# Recognition of a Bacterial MobA-like Domain by a Helical Minibinder

The target is a bacterial protein containing a MobA-like NTP transferase domain. Its site spans helix, strand and loop surfaces, where charged and polar side chains lie among a few nonpolar ones.

Target sequence: MKSIAGLLLAAGASSRMGRPKQLLPLGRWSLLEHAIRQALGSDIDVLFLVLGSHAKEIRERLAPALLESRLRVIENPRFGEGISTSIISGIRQIEPVYEHTLILLGDMPWITSDLINHLIEEYLRSGLSLGAVRTGNGRTLPVIVGRKFYPYLYDLHGDVGARELFRRFPREVCLVEPDGSYEDSDIDTPEEYEAARRLWEGLSSEEKDPSRSIKNRKPKKG

Starting binder, 87 residues: MSKREVRRALRRVRRARRLQARAAKREIKETEEAIKALENSDDPESEETKEKLRRDLKGYKSTMEDEKLDDEVLEKYEKKLEEEEKQ

The two are predicted to dock like this:
């Protein structure tokens, strides 16, 4: 039985940005709204959003975007102790119910529902218990962690994230090739944000449509 | 979103959060009973099961707390929308 929870990590302080980067606009939506829309548009059953440093402001400013029955909010008061505490806060609520966890970051607006679905499909077909997307810059989120490995996530400490688990168990990793171009950069500085804005403005209207996760539509005849 | 669509979604989500909190409360009770039922067993499979149940219990408690918090936040949002309509 496949049951997949998304775990969207957005608890960081954004100290280099001067403002919560989750709220920075990219077109008509904020960075976090893009991530939420893509995750909910994918084949996951539920999305757990972990907030921390800016939880009150994010809830107030993004209230309509957070009004989704399949979206659950977790506030992590220990966000200052590192990303491991955000992962653990989510897994604690996921483990009793869900067999697989897709882990995402809220500052990577380029992750699409199509990429997520491709990762899910190949991961499930593989029968392995870890899944990741191959990138030119090394392994990045999103990743999938199966129930077999949930106990190992509780042992994470500080700023050590899920990558450590993938390094320890390489034979359990389904490494998935992206179907097309994939921008794996995150946004941590004003310079990176401006670069993302320029890239966004160069995209077509179809590429900018967050509801464009229709993989099951029949392809047009060429 | 229109303000009408937002209010409709808000009511739906608040109901879901309250139902989820009640379900978590039931799971807490059932999990505590399951752990108690295994306290007189010392075989290795029982110890692994008890450890899993203790993790589940902590998760259900965290779920109940977060669902209640979310409902409180949404209640404040609902009141804000009502105040704006009186403008």
């Amino acid at each position: 039985m496949k049951s997949i929870a998304g775990l969207l990590l957005a608890a960081g302080a954004s100290s280099r940005m001067g403002r919560p980067k989750q709220l920075l606009p990219l077109g008509r939506w904020s960075l976090l709204e893009h991530a939420i829309r893509q995750a909910l548009g994918s084949d996951i059953d539920v999305l757990f959003l972990v907030l921390g440093s800016h939880a009150k402001e994010i809830r107030e400013r993004l209230a309509p975007a957070l009004l989704e029955s399949r979206l659950r909010v977790i506030e992590n008061p220990r966000f200052g102790e590192g990303i491991s505490t955000s992962i653990i806060s989510g897994i604690r609520q996921i483990e009793p119910v869900y067999e697989h966890t897709l882990i995402l970051l809220g500052d990577m607006p380029w992750i699409t529902s199509d990429l997520i679905n491709h990762l899910i499909e190949e991961y499930l077909r593989s029968g392995l218990s870890l899944g990741a997307v191959r990138t030119g810059n090394g392994r990045t989120l999103p990743v999938i962690v199966g129930r077999k490995f949930y106990p190992y996530l509780y042992d994470l400490h500080g700023d050590v994230g899920a990558r450590e688990l993938f390094r320890r168990f390489p034979r359990e990793v389904c490494l998935v090739e992206p179907d097309g171009s994939y921008e794996d950069s995150d946004i941590d500085t004003p310079e990176e944000y401006e670069a993302a804005r320029r890239l966004w403005e160069g995209l077509s209207s179809e590429e900018k449509d967050p509801s464009r996760s229709i993989k099951n539509r029949k392809p047009k005849k060429g | 979103m229109s303000k009408r669509e937002v209010r409709r979604a808000l009511r739906r989500v608040r109901r879901a959060r309250r139902l989820q909190a009640r379900a978590a409360k039931r799971e807490i009770k059932e999990t505590e009973e399951a752990i108690k039922a295994l306290e007189n067993s010392d075989d290795p499979e029982s110890e692994e099961t008890k450890e899993k149940l203790r993790r589940d219990l902590k998760g259900y408690k965290s779920t109940m707390e977060d669902e209640k918090l979310d409902d409180e936040v949404l209640e404040k949002y609902e009141k804000k929308l009502e105040e704006e309509e009186k403008q």

The binder's first helix meets the target around Leu67 and Arg72. Its second helix runs from target Glu95 past Gln93 to Arg59. All complexes described here are computer models, and all binding outcomes are predicted from them rather than measured.

## 1. V73A

Binder Val73, in the second helix, rests against target Arg59. For the V73A mutant, binding to the target probably deteriorates sharply. No reliable binding pose emerges, which suggests that alanine is too small to supply the packing that valine offers the arginine. Valine stays.

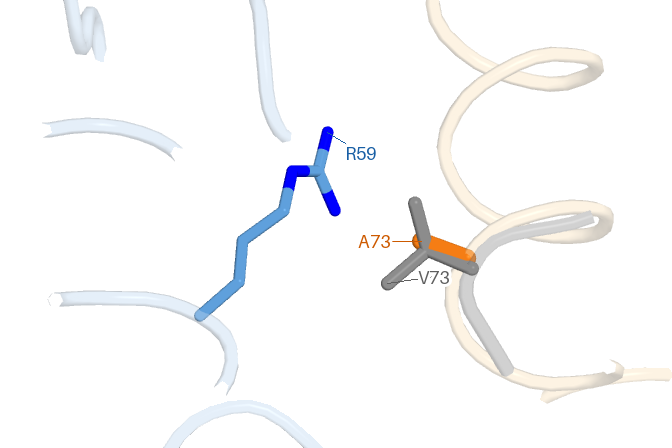
V73A laid onto the earlier pose beside target Arg59, with the old side chain gray, the new one orange and the target's residues blue. The close-ups each come from a single predicted structure, whose polar contacts are dashed; a bond that most other predictions lack is treated as absent in the text.

## 2. V13I and Q20W

In the first helix, binder Val13 touches target Leu67 and Glu68, while Gln20 lies against target Arg72 and hydrogen-bonds to it. It would seem that V13I with Q20W leaves predicted affinity far lower. The mutant cannot be placed with confidence. Both substitutions add bulk, so crowding is plausible at either position, and neither is kept.

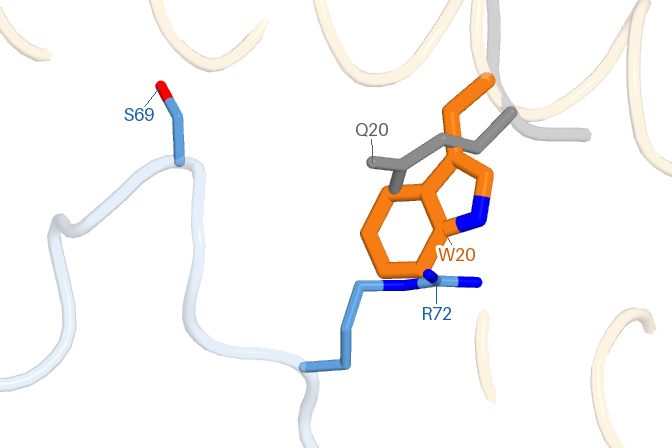
Q20W laid onto the earlier pose, with target Ser69 and Arg72.

## 3. K58E and L69F

In the second helix, binder Lys58 lies against target Arg92, and Leu69 against target Glu75. The K58E/L69F mutant is predicted to gain affinity. Both new residues keep the same partners. Glutamate may relieve repulsion between two positive charges, although no salt bridge appears, and phenylalanine may offer a broader packing surface. Their contributions cannot be separated. This mutant becomes the best design so far.

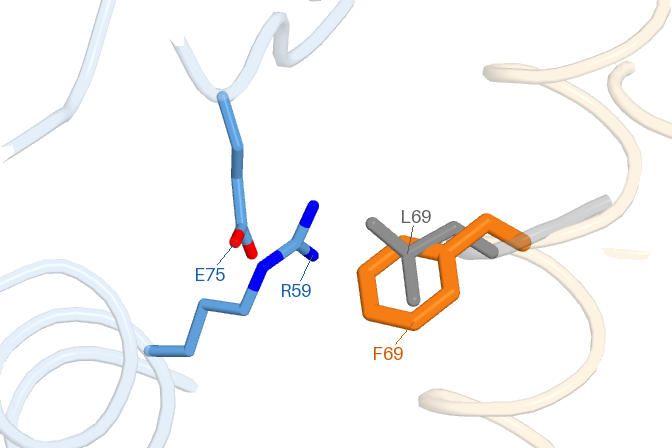
L69F with target Arg59 and Glu75.

## 4. R55A

Binder Arg55, in the second helix, forms a salt bridge with target Glu95 and leans on target Tyr154. With R55A, binding is expected to deteriorate greatly, and no dependable pose is found. Alanine has neither the charge nor the reach of arginine, so it presumably gives up both interactions. Arginine is retained.

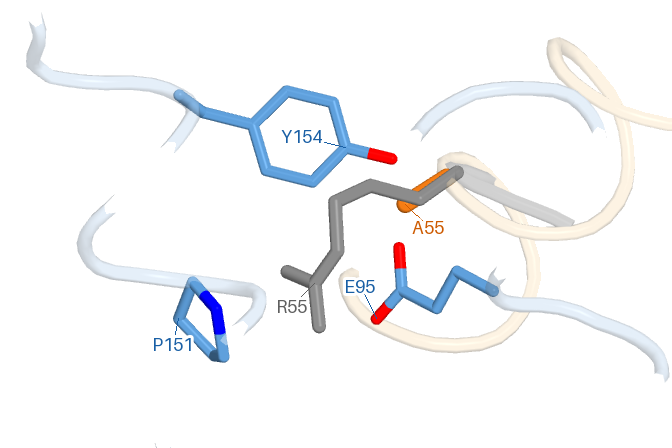
R55A laid onto the earlier pose, with target Glu95, Pro151 and Tyr154.

## 5. L10M

In the best design so far, first-helix Leu10 packs against target Leu67. It would seem that L10M leaves modelled affinity lower. Methionine only grazes Leu67, and its flexible, unbranched chain may cover this nonpolar loop residue less well. Leucine stays.

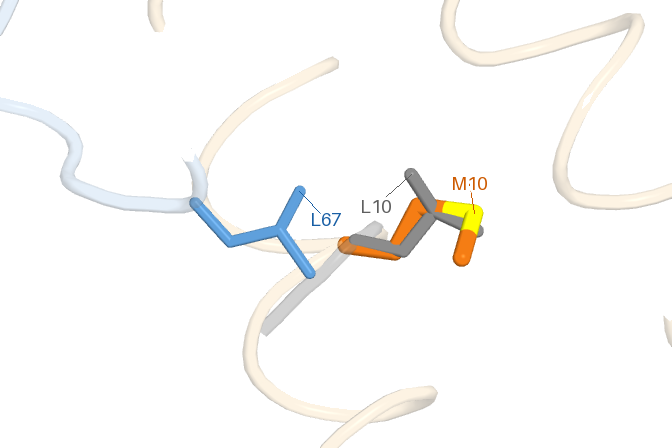
L10M with target Leu67.

## 6. V73H

Histidine now replaces binder Val73, the neighbor of target Arg59. The V73H mutant is predicted to lose affinity. Histidine still touches Arg59, but binder Gln20 loses its hydrogen bond to target Arg72, and binder Lys52 parts from target Glu95. The larger, more polar ring may shift how the binder sits. Valine, which fares better than either a smaller or a larger residue, remains.

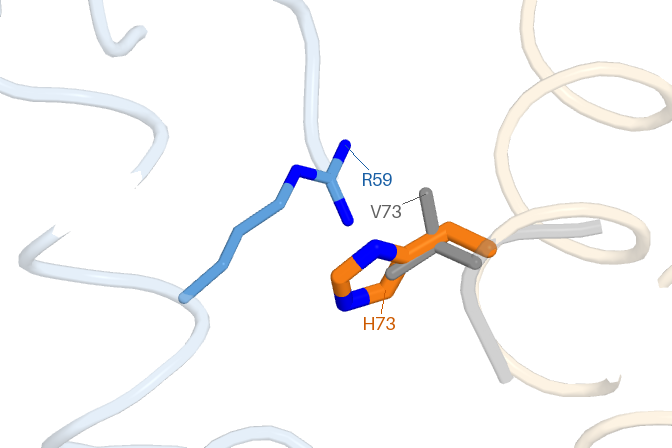
V73H with target Arg59.

## 7. E67Y

Binder Glu67, in the second helix, makes a salt bridge with target Arg72. For the E67Y mutant, computed binding deteriorates steeply. Tyrosine hydrogen-bonds to Arg72 and lies against it, and binder Phe69 gains contact with target Arg59. Binder Gln20, however, loses both its hydrogen bond and its packing with Arg72. The ring may displace Gln20 at a cost that the new contacts do not repay, and the substitution is dropped.

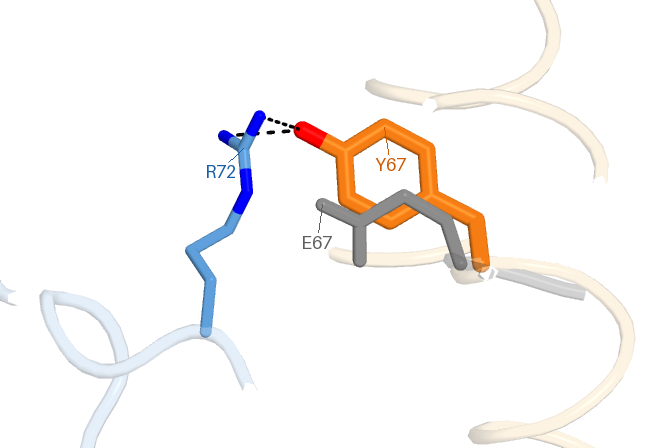
E67Y with target Arg72.

## 8. A9Q and S62N

Binder Ala9, in the first helix, touches target Leu67. Ser62, in the second, nestles against target Gln93, with hydrogen bonds from both backbone and side chain. It would seem that A9Q with S62N leaves predicted affinity much lower. No convincing pose results. Each substitution enlarges a small interface residue, and either could spoil a close fit. Both are discarded.

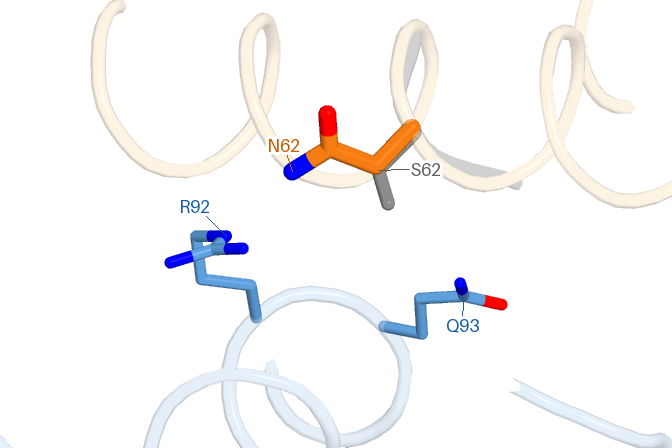
S62N with target Arg92 and Gln93.

## 9. R12K and E67A

Binder Arg12, in the first helix, only brushes target Ser69, whereas binder Glu67 pairs with target Arg72. The R12K/E67A mutant is expected to keep about the same affinity. Lysine brushes Ser69 as before, alanine makes no lasting contact, and binder Gln20 loses its hydrogen bond to Arg72. Neither that bond nor the salt bridge appears essential, unless lysine compensates. The best design so far is unchanged.

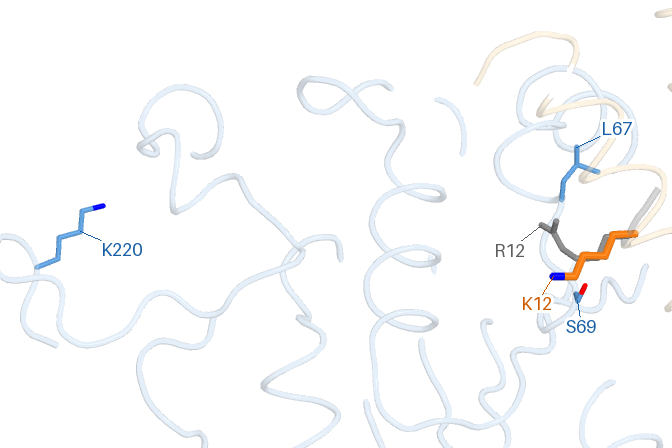
R12K with target Leu67, Ser69 and Lys220.

## 10. A9D and E58I

Binder Ala9 sits against target Leu67, and binder Glu58 against target Arg92. For the A9D/E58I mutant, modelled binding deteriorates severely. Aspartate scarcely reaches Leu67, isoleucine still touches Arg92, and binder Lys52 loses contact with target Glu95. Placing a charge beside leucine or removing an acid beside arginine could each be responsible. Neither substitution is kept.

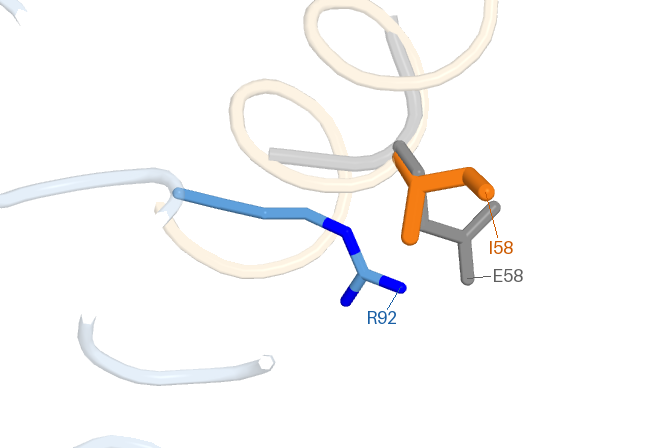
E58I beside target Arg92, with the old binder laid onto the new pose.

## 11. R12N and E67N

Asparagine replaces both binder Arg12, at the edge of target Ser69, and binder Glu67, the salt-bridge partner of target Arg72. It would seem that the pair leaves predicted affinity about where it was. Asn12 has no persistent contact, Asn67 only skims Arg72, and binder Arg17 loses its hydrogen bond to the backbone of target Glu68. The salt bridge again looks dispensable, perhaps because water competes for both charges. The pair is not carried forward.

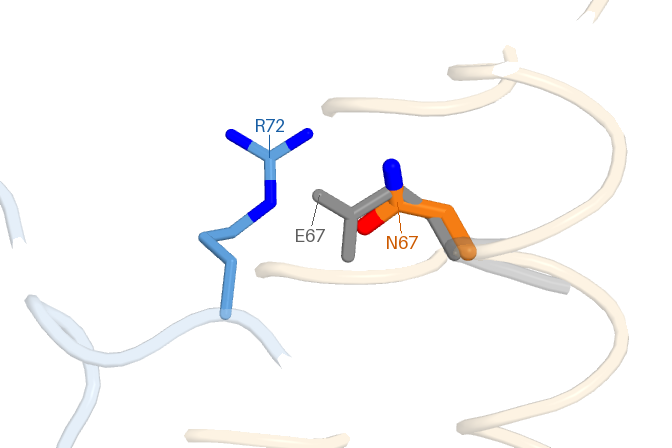
E67N with target Arg72.

## 12. Q20L

Binder Gln20 packs against target Arg72 and hydrogen-bonds to it. The Q20L mutant is predicted to lose much of its affinity, and its placement is uncertain. Because mutant 9 tolerates loss of the hydrogen bond, a likelier cause is that branched, nonpolar leucine fits poorly beside the charged arginine. Glutamine stays.

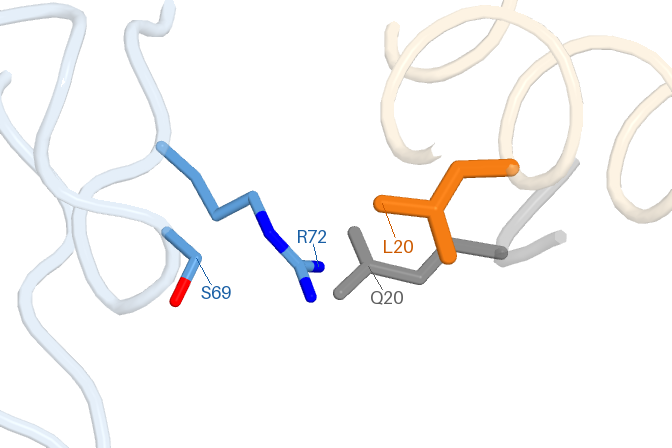
Q20L with target Ser69 and Arg72.

## 13. R12Q

Binder Arg12, with its glancing contact to target Ser69, is now changed alone. For the R12Q mutant, binding is expected to deteriorate. Glutamine makes no sustained contact, but neither does asparagine in mutant 11, so the contacts do not explain the result. Arginine is retained.

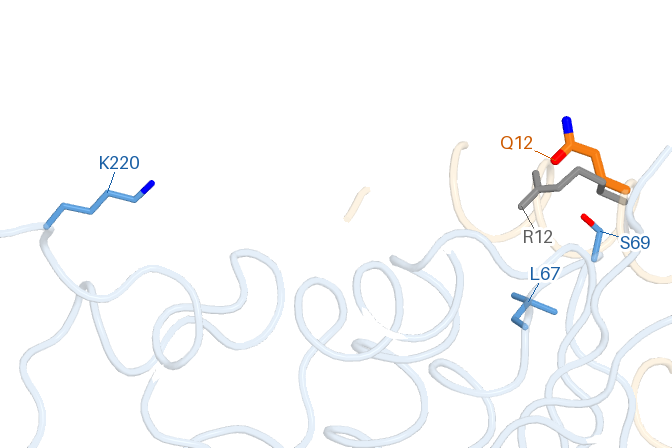
R12Q with target Leu67, Ser69 and Lys220.

## 14. D70N

Binder Asp70, in the second helix, forms a salt bridge with target Arg59. It would seem that D70N leaves predicted affinity higher. Asparagine hydrogen-bonds both to Arg59 and to the backbone of target Val73, in a strand. Its amide can donate as well as accept hydrogen bonds, which may be worth more here than the lost charge.

Elsewhere, binder Arg17 trades the backbone of target Glu68 for that of Ser69 and comes close to the like charge of target Arg72, while binder Gln20 loses its hydrogen bond to Arg72. This mutant becomes the best design so far.

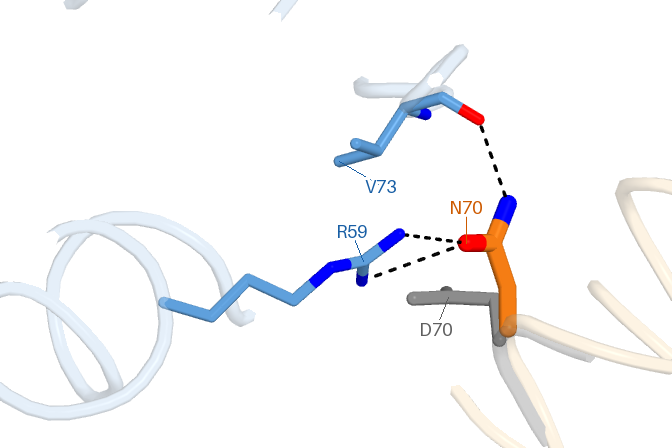
D70N with target Arg59 and Val73.

## 15. Q20D and G59F

Binder Gln20 still rests on target Arg72, and second-helix Gly59 lightly touches target Arg92 and Gln93. The Q20D/G59F mutant is predicted to lose affinity heavily. No trustworthy pose emerges. Aspartate may be too short to preserve the packing, or phenylalanine may wedge the surfaces apart where glycine leaves room. Neither is adopted.

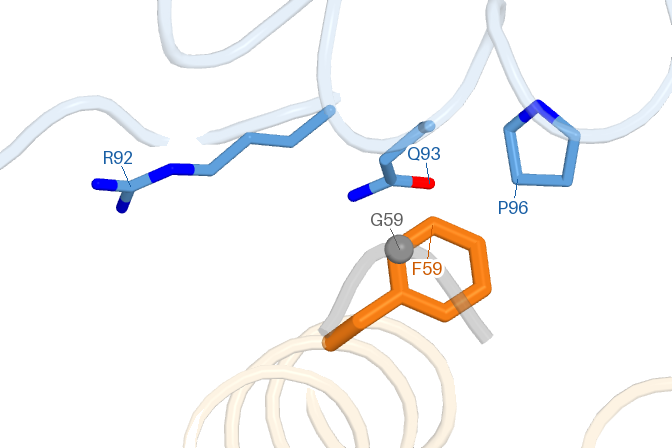
G59F with target Arg92, Gln93 and Pro96.

## The resulting design

The best design overall carries K58E, L69F and D70N. It is predicted to bind far better than the starting binder, and its interface is modelled with confidence.

Final sequence: MSKREVRRALRRVRRARRLQARAAKREIKETEEAIKALENSDDPESEETKEKLRRDLEGYKSTMEDEKFNDEVLEKYEKKLEEEEKQ

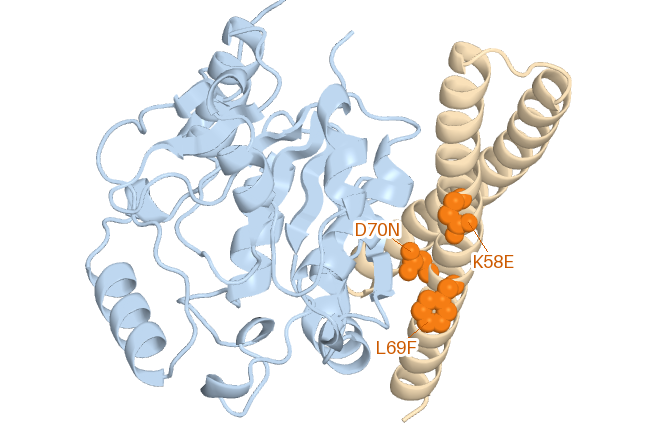
The final complex, with the target pale blue, the binder pale orange and the side chains that differ from the start shown as orange spheres.

## What the target asks of a binder

On the binder's first helix, the predictions favor nonpolar Ala9, Leu10 and Val13 around target Leu67, and glutamine at position 20 against target Arg72. Binder Arg17 adds hydrogen bonds to the target backbone, although its importance is untested.

On the second helix, they favor Arg55 reaching target Glu95 and Tyr154, an amide at position 70 linking target Arg59 to the strand backbone, and valine at 73 against that same arginine. An acid at 58 and an aromatic ring at 69 are favored as a pair, while binder Ser62 and Asp66 hydrogen-bond to target Gln93. The salt bridge from binder Glu67 appears optional.

The predictions argue against trimming binder Arg55 or Val73 to alanine, and against methionine at 10, glutamine at 12, leucine at 20, tyrosine at 67 or histidine at 73. Enlarging the binder's small residues at 9, 13, 59 and 62 also looks risky, though that evidence comes only from double substitutions.